The target was a winged helix-turn-helix domain-containing protein from Vibrio.

Target sequence: MNIVKKNEINKMNTDSLWQLYPLAREQLVNNKTLKAKKLKSTECKALEVLIFNQGKVVSKQELLEQVWGDRVVSDNSVTQCIAQLRVALNDNGKEQKFIKTLPSKGYMLFEGVADLTYSEVENTKKNTPSHTEKKL

Starting minibinder: SELEILREFFAGHPFGPVTDETIDYIYDYMLELVSEGYSLEEAVQIMVELIADELQDEYGIEIDDEVYEQIERIVSEVLRRLKRRRQ

Here is the predicted structure of the unmutated complex.
């Protein structure tokens, strides 16, 4: 009896706010509301790298290498990507609740902000992908 | 011009250390966000976060409430102007 109860408690008590599904259309899902946002491929890969290293600083160079591989891109690509990830996570550069900038060193995702799963089926409320506004 | 508005903003304290190259980059990215169809609110949020990160990371400028508000106001003004030009 206790085994099923403990498993349910563990699932109900997850600390993570977000779930990243790289294989389910690169979606970021809010674990409370089950609403999804579609990430660009580079944003999804960058968040994946940050989740793997949560609680540790990841340098701009490491992000460049891991996200863009051998492509020649500037450090500006990393900064743009982090800015878009902050917006996607409902974070901001003043409070830095989820992604912290460590000047001259890199970026860190705090522990417990997001989890990663390679499931090809996301857990959503059947909402359409994120309604991120694209009108300017 | 909107680039001149940005240059005048960054000439003021505490943004004086910010180079013309960085300002040009900020302007170019604003143009990119407008062309990609982000809403004004989303584009403002992205640009504020990018500028705050650049100032802190590259120039050591402290981002307190007043500095953040200044950035938000100028970003909103410039993006609103750029968006009107597309229409």
């Amino acid at each position: 009896m206790n085994i099923v109860k403990k498993n349910e408690i563990n699932k109900m008590n997850t600390d993570s706010l977000w779930q990243l599904y790289p294989l389910a259309r690169e979606q970021l899902v809010n674990n409370k509301t089950l609403k999804a946002k579609k990430l660009k491929s580079t944003e999804c890969k960058a968040l994946e790298v940050l989740i793997f290293n949560q609680g540790k600083v990841v340098s701009k160079q490491e992000l460049l290498e891991q996200v863009w591989g051998d492509r020649v891109v500037s450090d500006n690509s990393v900064t743009q990507c982090i800015a878009q990830l902050r917006v996607a996570l409902n974070d901001n550069g003043k409070e830095q609740k989820f992604i912290k900038t460590l000047p001259s060193k890199g970026y860190m995702l705090f522990e417990g902000v997001a989890d990663l799963t390679y499931s090809e089926v996301e857990n959503t409320k059947k909402n359409t992908p994120s309604h991120t506004e694209k009108k300017l | 011009s909107e680039l001149e508005i940005l240059r005048e903003f960054f000439a003021g304290h505490p943004f004086g250390p910010v180079t013309d190259e960085t300002i040009d980059y900020i302007y170019d990215y604003m143009l990119e966000l407008v062309s990609e169809g982000y809403s004004l609110e989303e584009a403002v949020q992205i640009m504020v976060e990018l500028i705050a990160d650049e100032l802190q990371d590259e120039y050591g400028i402290e981002i307190d409430d007043e500095v953040y508000e200044q950035i938000e106001r100028i970003v909103s003004e410039v993006l609103r102007r750029l968006k009107r030009r597309r229409q």

Every structure here was predicted, and every effect on binding was a computed judgment of the modelled interface, not a measurement.

## Variant 1: positions 53 and 68

The calculation disfavored p.Asp53Ala/p.Tyr68Arg relative to the starting design. Asp53, in the binder's third helix, had formed a salt bridge with target Arg86 and hydrogen bonds to target Thr101 and Tyr107. Tyr68, in the fourth helix, had rested against target Lys94. Alanine cannot make those polar bonds, and arginine could bring a positive charge close to the lysine. The variant could not be placed reliably on the target, however, so either explanation remained an inference.

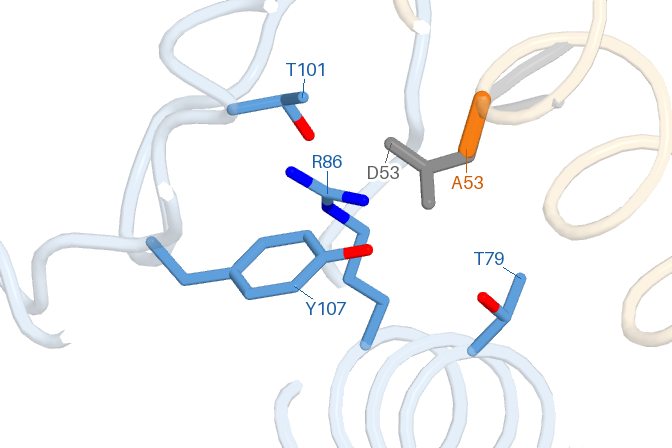
Close-up of p.Asp53Ala laid onto the earlier pose, with the old side chain gray, the new one orange and target Thr79, Arg86, Thr101 and Tyr107 blue. Dashes in these pictures mark polar contacts in a single prediction; some don't hold up in repeat predictions, and the text doesn't count them.

## Variant 2: positions 29 and 53

With p.Tyr29Leu/p.Asp53Gly, the calculation saw little difference from the starting design. Leu29, in the second helix, still lay against target Gln80 but lacked the tyrosine's hydrogen bond to target Gln84. Gly53 made no lasting contact. The binder shifted, losing hydrogen bonds from its Tyr38 to target Gln84 and from its Asp57 to the backbone of target Ser104, while its Glu58 approached the like charge of target Asp75. The contacts did not explain why these losses cost so little.

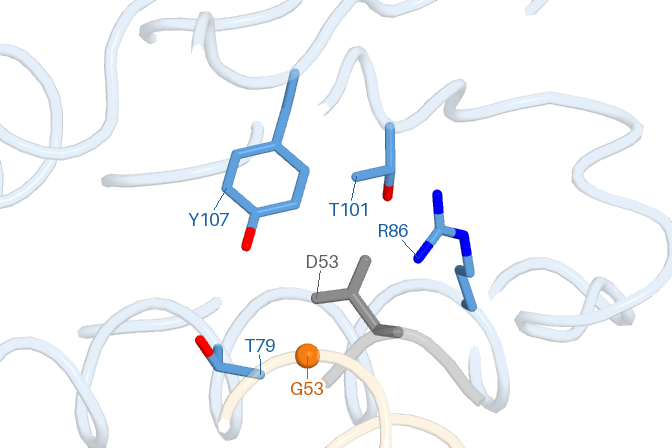
Close-up of p.Asp53Gly with target Thr79, Arg86, Thr101 and Tyr107.

## Variant 3: positions 33 and 53

The pair p.Leu33Ile/p.Asp53Phe was neither favored nor disfavored. Isoleucine at binder position 33 only grazed target Gln84, as leucine had. Phe53 gave up the aspartate's polar bonds and laid its ring against target Thr79, Thr101 and Tyr107, while binder Asp57 lost its salt bridge with target Lys60. Nonpolar contact may have made up for the missing bonds.

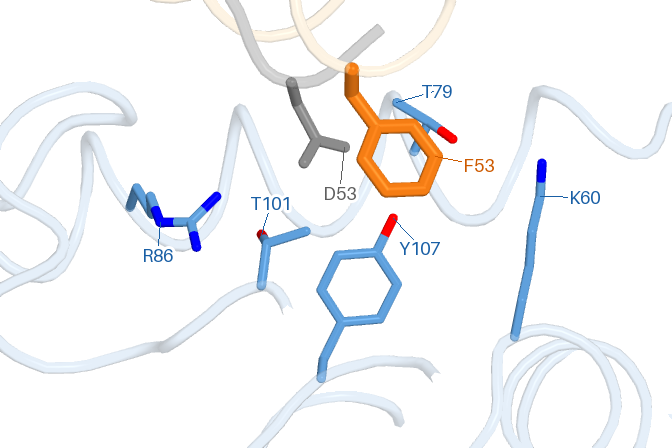
Close-up of p.Asp53Phe with target Lys60, Thr79, Arg86, Thr101 and Tyr107.

## Variant 4: position 64

The calculation strongly favored p.Asp64Thr, which became the best design so far. Neither side chain made lasting contact with the target from this position, in the loop before the binder's fourth helix. Elsewhere, binder Tyr38 gained contact with target Lys40 and a hydrogen bond to target Glu43, and binder Gln56 settled against target Thr101. Binder Tyr25 lost its contact with target Asn76 and its hydrogen bond to target Gln80. The effect was presumably indirect, perhaps through the loop's shape or the removal of a charge from an acidic stretch.

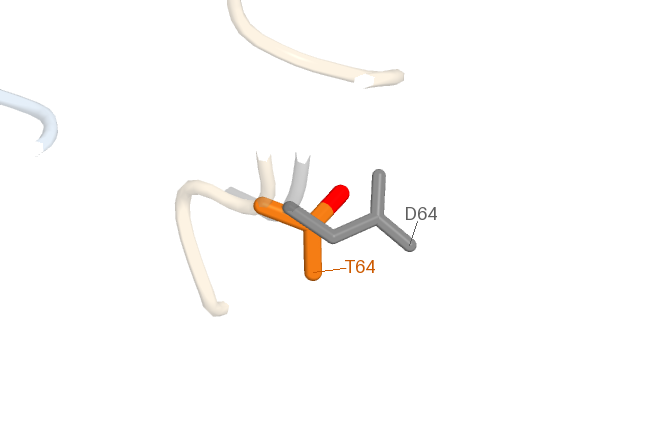
Close-up of p.Asp64Thr, with no target residue near enough to be drawn.

## Variant 5: positions 33 and 50

Added to the Thr64 design, p.Leu33Ile/p.Leu50Ala was strongly disfavored. No dependable binding arrangement emerged. Binder Leu50 had covered Thr79 and Gln80 on a target helix, a surface that alanine's methyl group would leave largely bare. Because Ile33 had been tolerated in variant 3, lost bulk at position 50 was the likelier cause, though it was not tested alone.

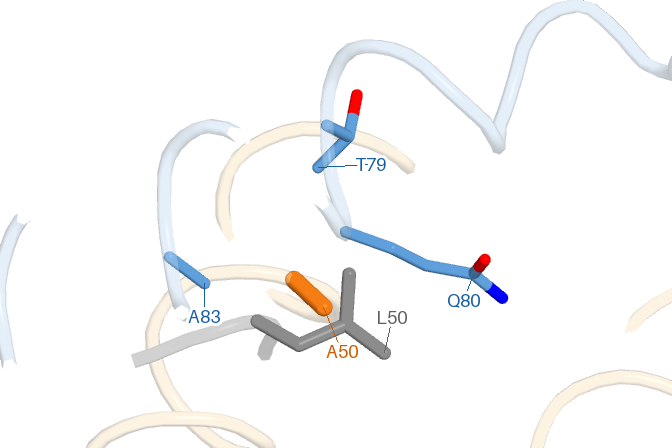
Close-up of p.Leu50Ala with target Thr79, Gln80 and Ala83.

## Variant 6: positions 36 and 56

The replacements p.Glu36Thr/p.Gln56Asn were heavily disfavored against the best design so far. Neutral Thr36 lost the glutamate's salt bridge with target Lys40. Binder Gln56 had hydrogen-bonded to target Gln96 and lain against target Thr101 and Pro103, whereas asparagine, one methylene shorter, only brushed the proline. The binder moved, its Tyr38 parting from target Lys40 and Glu43 and its Ile63 from target Lys94. Shortening side chains at two separate parts of the interface probably loosened the fit, but their shares could not be separated.

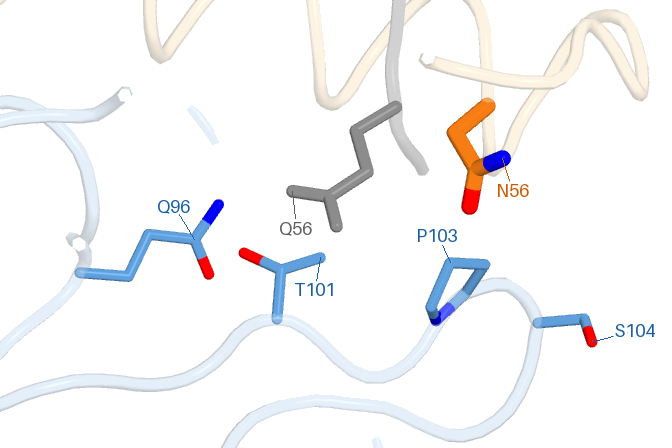
Close-up of p.Gln56Asn with target Gln96, Thr101, Pro103 and Ser104.

## Variant 7: positions 33 and 56

The calculation favored p.Leu33Gln/p.Gln56His, and both replacements were carried forward alongside Thr64. Where binder Leu33 had scarcely reached target Gln84, glutamine formed a hydrogen bond, matching one amide with another. His56 kept the hydrogen bond to target Gln96 and the contacts with target Thr101 and Pro103, and binder Asp57 also came to rest against that threonine. The new bond was the most visible gain, although this comparison could not divide the credit.

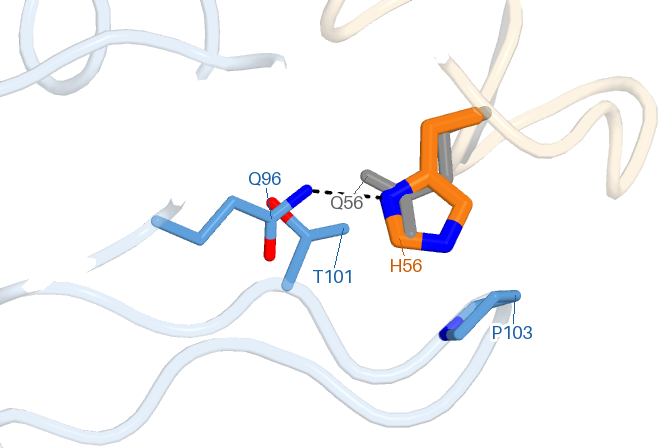
Close-up of p.Gln56His with target Gln96, Thr101 and Pro103.

## Variant 8: positions 50 and 53

No clear preference emerged for p.Leu50Phe/p.Asp53Thr over the best design so far, and it was not kept. Phe50 preserved the leucine's contacts with target Thr79 and Gln80 and extended to target Asn76. Thr53 touched target Thr79, Ile82 and Tyr107, but a hydrogen bond to target Arg86 took the place of the aspartate's salt bridge and its bonds to Thr101 and Tyr107. Binder Gln33 and Glu54 gained hydrogen bonds to target Gln80 and Thr79, respectively, and binder Glu36 paired with target Lys40. Gains and losses may have balanced.

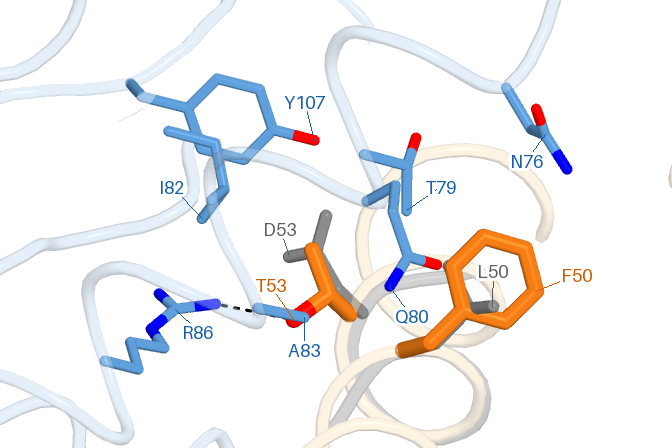
Close-up of p.Leu50Phe/p.Asp53Thr with target Asn76, Thr79, Gln80, Ile82, Ala83, Arg86 and Tyr107.

## Variant 9: position 54

On its own, p.Glu54Ile was strongly disfavored by the calculation. Binder Glu54 had lain against target Thr79, and with isoleucine there the complex had no reliable arrangement. A flexible, polar side chain may suit the threonine's hydroxyl and the surrounding solvent better than a stiff, branched hydrocarbon, which is also less suited to a helix. The modest original contact did not by itself explain so large a drop.

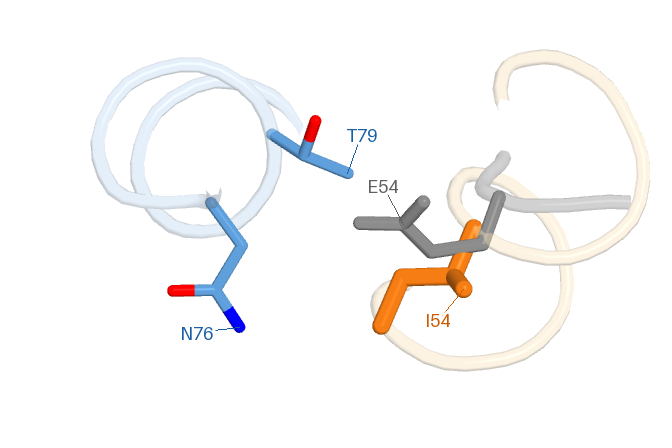
Close-up of p.Glu54Ile laid onto the earlier pose, with target Asn76 and Thr79.

## Variant 10: positions 2 and 46

The calculation disfavored p.Glu2Asn/p.Ile46Leu. In the binder's first helix, Glu2 had made only glancing contact with target Asn76, and asparagine held none. Leu46, in the third helix, met target Gln84 and Val87 just as isoleucine had, and binder Glu54 gained a hydrogen bond to target Thr79. These contacts offered no clear explanation. Leucine's different branching may have fitted less snugly, or the lost charge at position 2 may have mattered.

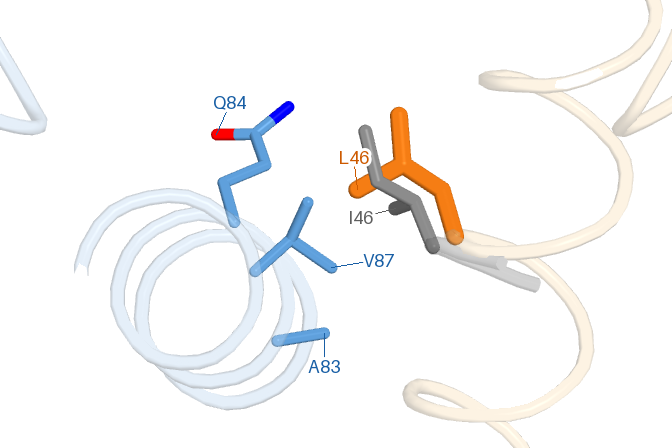
Close-up of p.Ile46Leu with target Ala83, Gln84 and Val87.

## Variant 11: positions 53 and 68

The double replacement p.Asp53His/p.Tyr68His was disfavored by a wide margin. His53 retained contact only with target Thr79, losing Arg86, Thr101 and Tyr107. His68 still touched target Lys94 but no longer reached target Asn92. The binder shifted, breaking the bond between its Gln33 and target Gln84 and drawing its Tyr38 away from target Lys40. New contacts with target Lys40, Val87 and the Asp91 backbone evidently did not compensate.

Both disfavored variants at position 53 had also replaced Tyr68, whereas those that kept the tyrosine had held level. That pattern pointed toward Tyr68 as important, without isolating it.

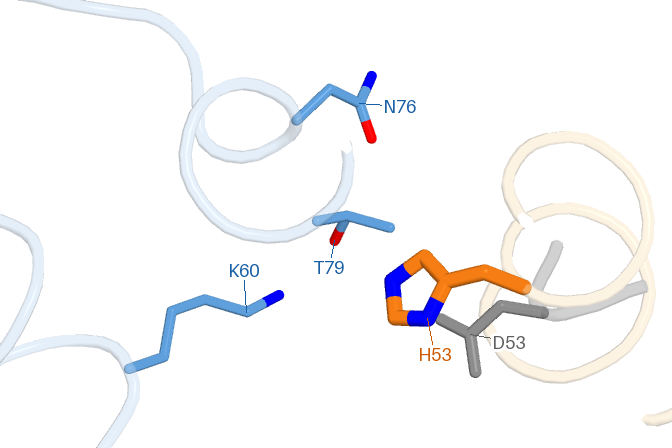
Close-up of p.Asp53His, with the old binder laid onto the new pose and target Lys60, Asn76 and Thr79 drawn.

## Variant 12: position 56

The reversion p.His56Gln was disfavored relative to the best design so far. Glutamine kept the hydrogen bond to target Gln96 and the contact with target Thr101 but lost target Pro103. This single replacement showed that histidine contributed in the presence of binder Gln33. Glutamine had reached the proline in earlier designs, so the inferred advantage was that a flat ring held that contact more dependably.

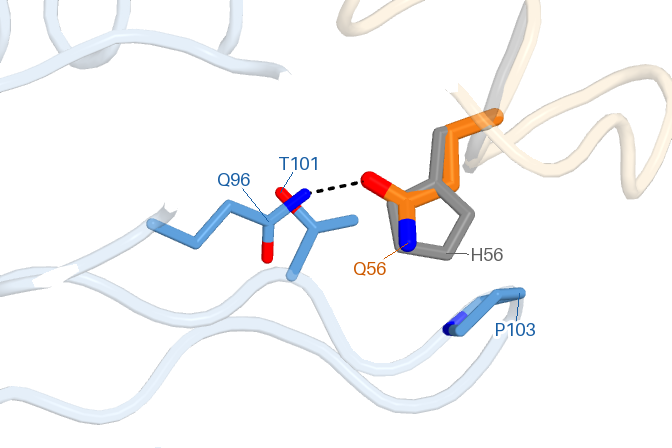
Close-up of p.His56Gln with target Gln96, Thr101 and Pro103.

## Variant 13: positions 29 and 50

The combination p.Tyr29Phe/p.Leu50Phe was favored by the calculation and became the best design so far. Binder Tyr29 had by then been touching target Gln80 without hydrogen-bonding to the target, and phenylalanine preserved that contact. Phe50 again spread across target Asn76, Thr79 and Gln80, and binder Glu36 gained a hydrogen bond to target Gln84. Broader coverage of the target helix and removal of an apparently idle hydroxyl were both plausible benefits. Phe50 had brought no net gain when paired with Thr53, so it could not be credited alone.

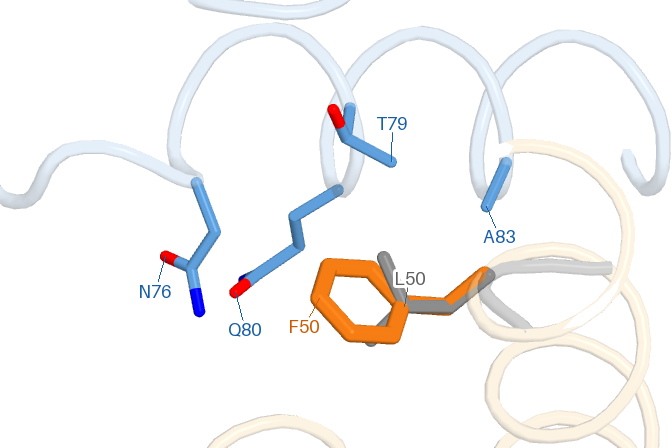
Close-up of p.Leu50Phe with target Asn76, Thr79, Gln80 and Ala83.

## Variant 14: position 86

The replacement p.Arg86Leu left the calculated outcome essentially unchanged and was not kept. This arginine sat at the end of the binder's fourth helix and was distinct from target Arg86. Neither it nor leucine made sustained contact with the target, which probably explained the indifference.

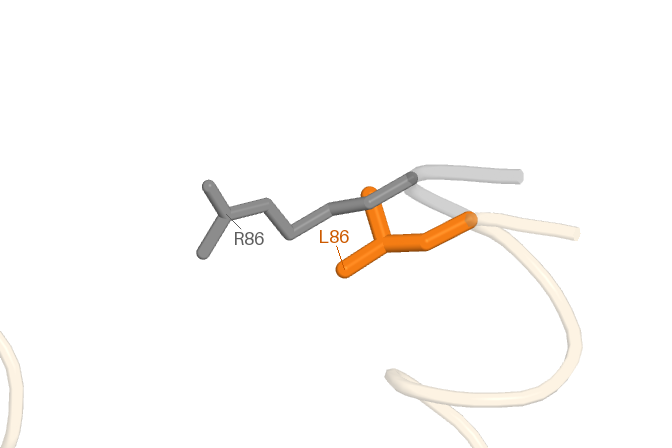
Close-up of binder p.Arg86Leu, with no target residue near enough to be drawn.

## Variant 15: positions 9 and 53

For p.Phe9Leu/p.Asp53Thr, the calculation came out about even with the best design so far, which was retained. Position 9, in the binder's first helix, had no lasting target contact with either side chain. Thr53 again hydrogen-bonded to target Arg86 and lay against target Thr79, Ile82 and Tyr107, giving up the salt bridge and the bonds to Thr101 and Tyr107. Binder Asp57 took over hydrogen bonding to that tyrosine, and binder Glu54 bonded to target Thr79. Neighboring acids thus seemed able to cover part of the aspartate's role.

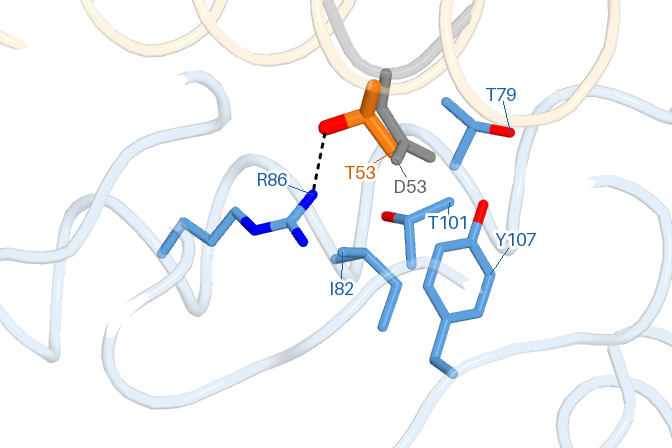
Close-up of p.Asp53Thr with target Thr79, Ile82, Arg86, Thr101 and Tyr107.

## Variant 16: positions 18 and 36

The calculation was indifferent to p.Val18Asn/p.Glu36Asp, and neither replacement was adopted. Binder loop position 18 held no regular target contact before or after. The shorter Asp36 kept the salt bridge with target Lys40 but lost the glutamate's close fit against that lysine and its hydrogen bond to target Gln84. Together with variant 6, this suggested that charge mattered more than length here.

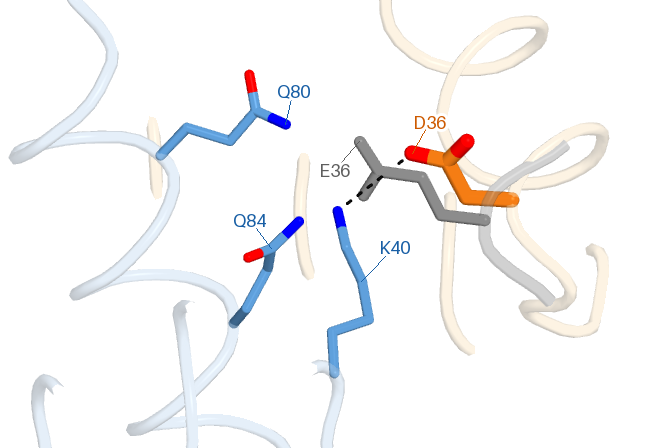
Close-up of p.Glu36Asp with target Lys40, Gln80 and Gln84.

## The final design and the target's preferences

The best design overall was variant 13, carrying p.Tyr29Phe/p.Leu33Gln/p.Leu50Phe/p.Gln56His/p.Asp64Thr. The calculation strongly favored it over the starting design, and its interface was predicted with confidence.

Final sequence: SELEILREFFAGHPFGPVTDETIDYIYDFMLEQVSEGYSLEEAVQIMVEFIADELHDEYGIEITDEVYEQIERIVSEVLRRLKRRRQ

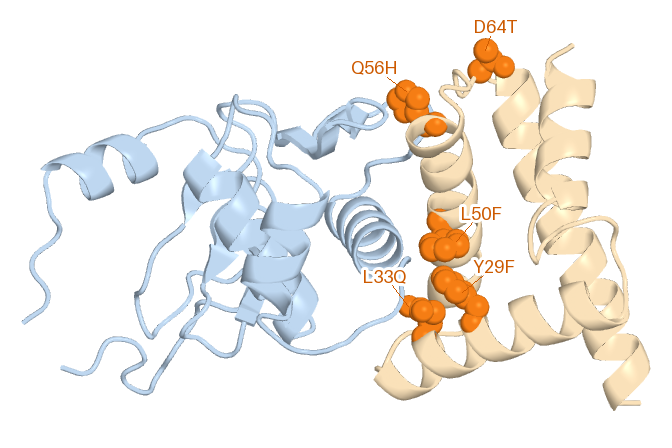
The whole final complex, with the target pale blue, the binder pale orange and side chains that differ from the start shown as orange spheres.

The predictions favored substantial nonpolar side chains over the target surface from Asn76 to Val87, supplied by binder Phe29, Ile46 and Phe50, with Gln33 offering a hydrogen bond to target Gln84. On one flank, they favored an acid at binder position 36 facing target Lys40, with binder Tyr38 bonding to target Glu43. On the other, they favored histidine over glutamine at position 56, against target Gln96, Thr101 and Pro103. Away from direct contact, threonine was strongly preferred to aspartate at position 64.

Binder Glu49, Ile63, Asp65 and Tyr68 engaged the target loop from Asn92 to Lys94, and binder Asp57 paired with target Lys60, though of these only Tyr68 was varied. Binder Asp53 looked indispensable from its bonds to target Arg86, Thr101 and Tyr107, yet variants with glycine, phenylalanine or threonine there held level.

The clearest change to avoid was isoleucine in place of binder Glu54. With less certainty, because they came in pairs, the predictions also argued against shrinking position 50 or 56, removing the charge at 36, combining Asn2 with Leu46, and replacing Tyr68 along with Asp53.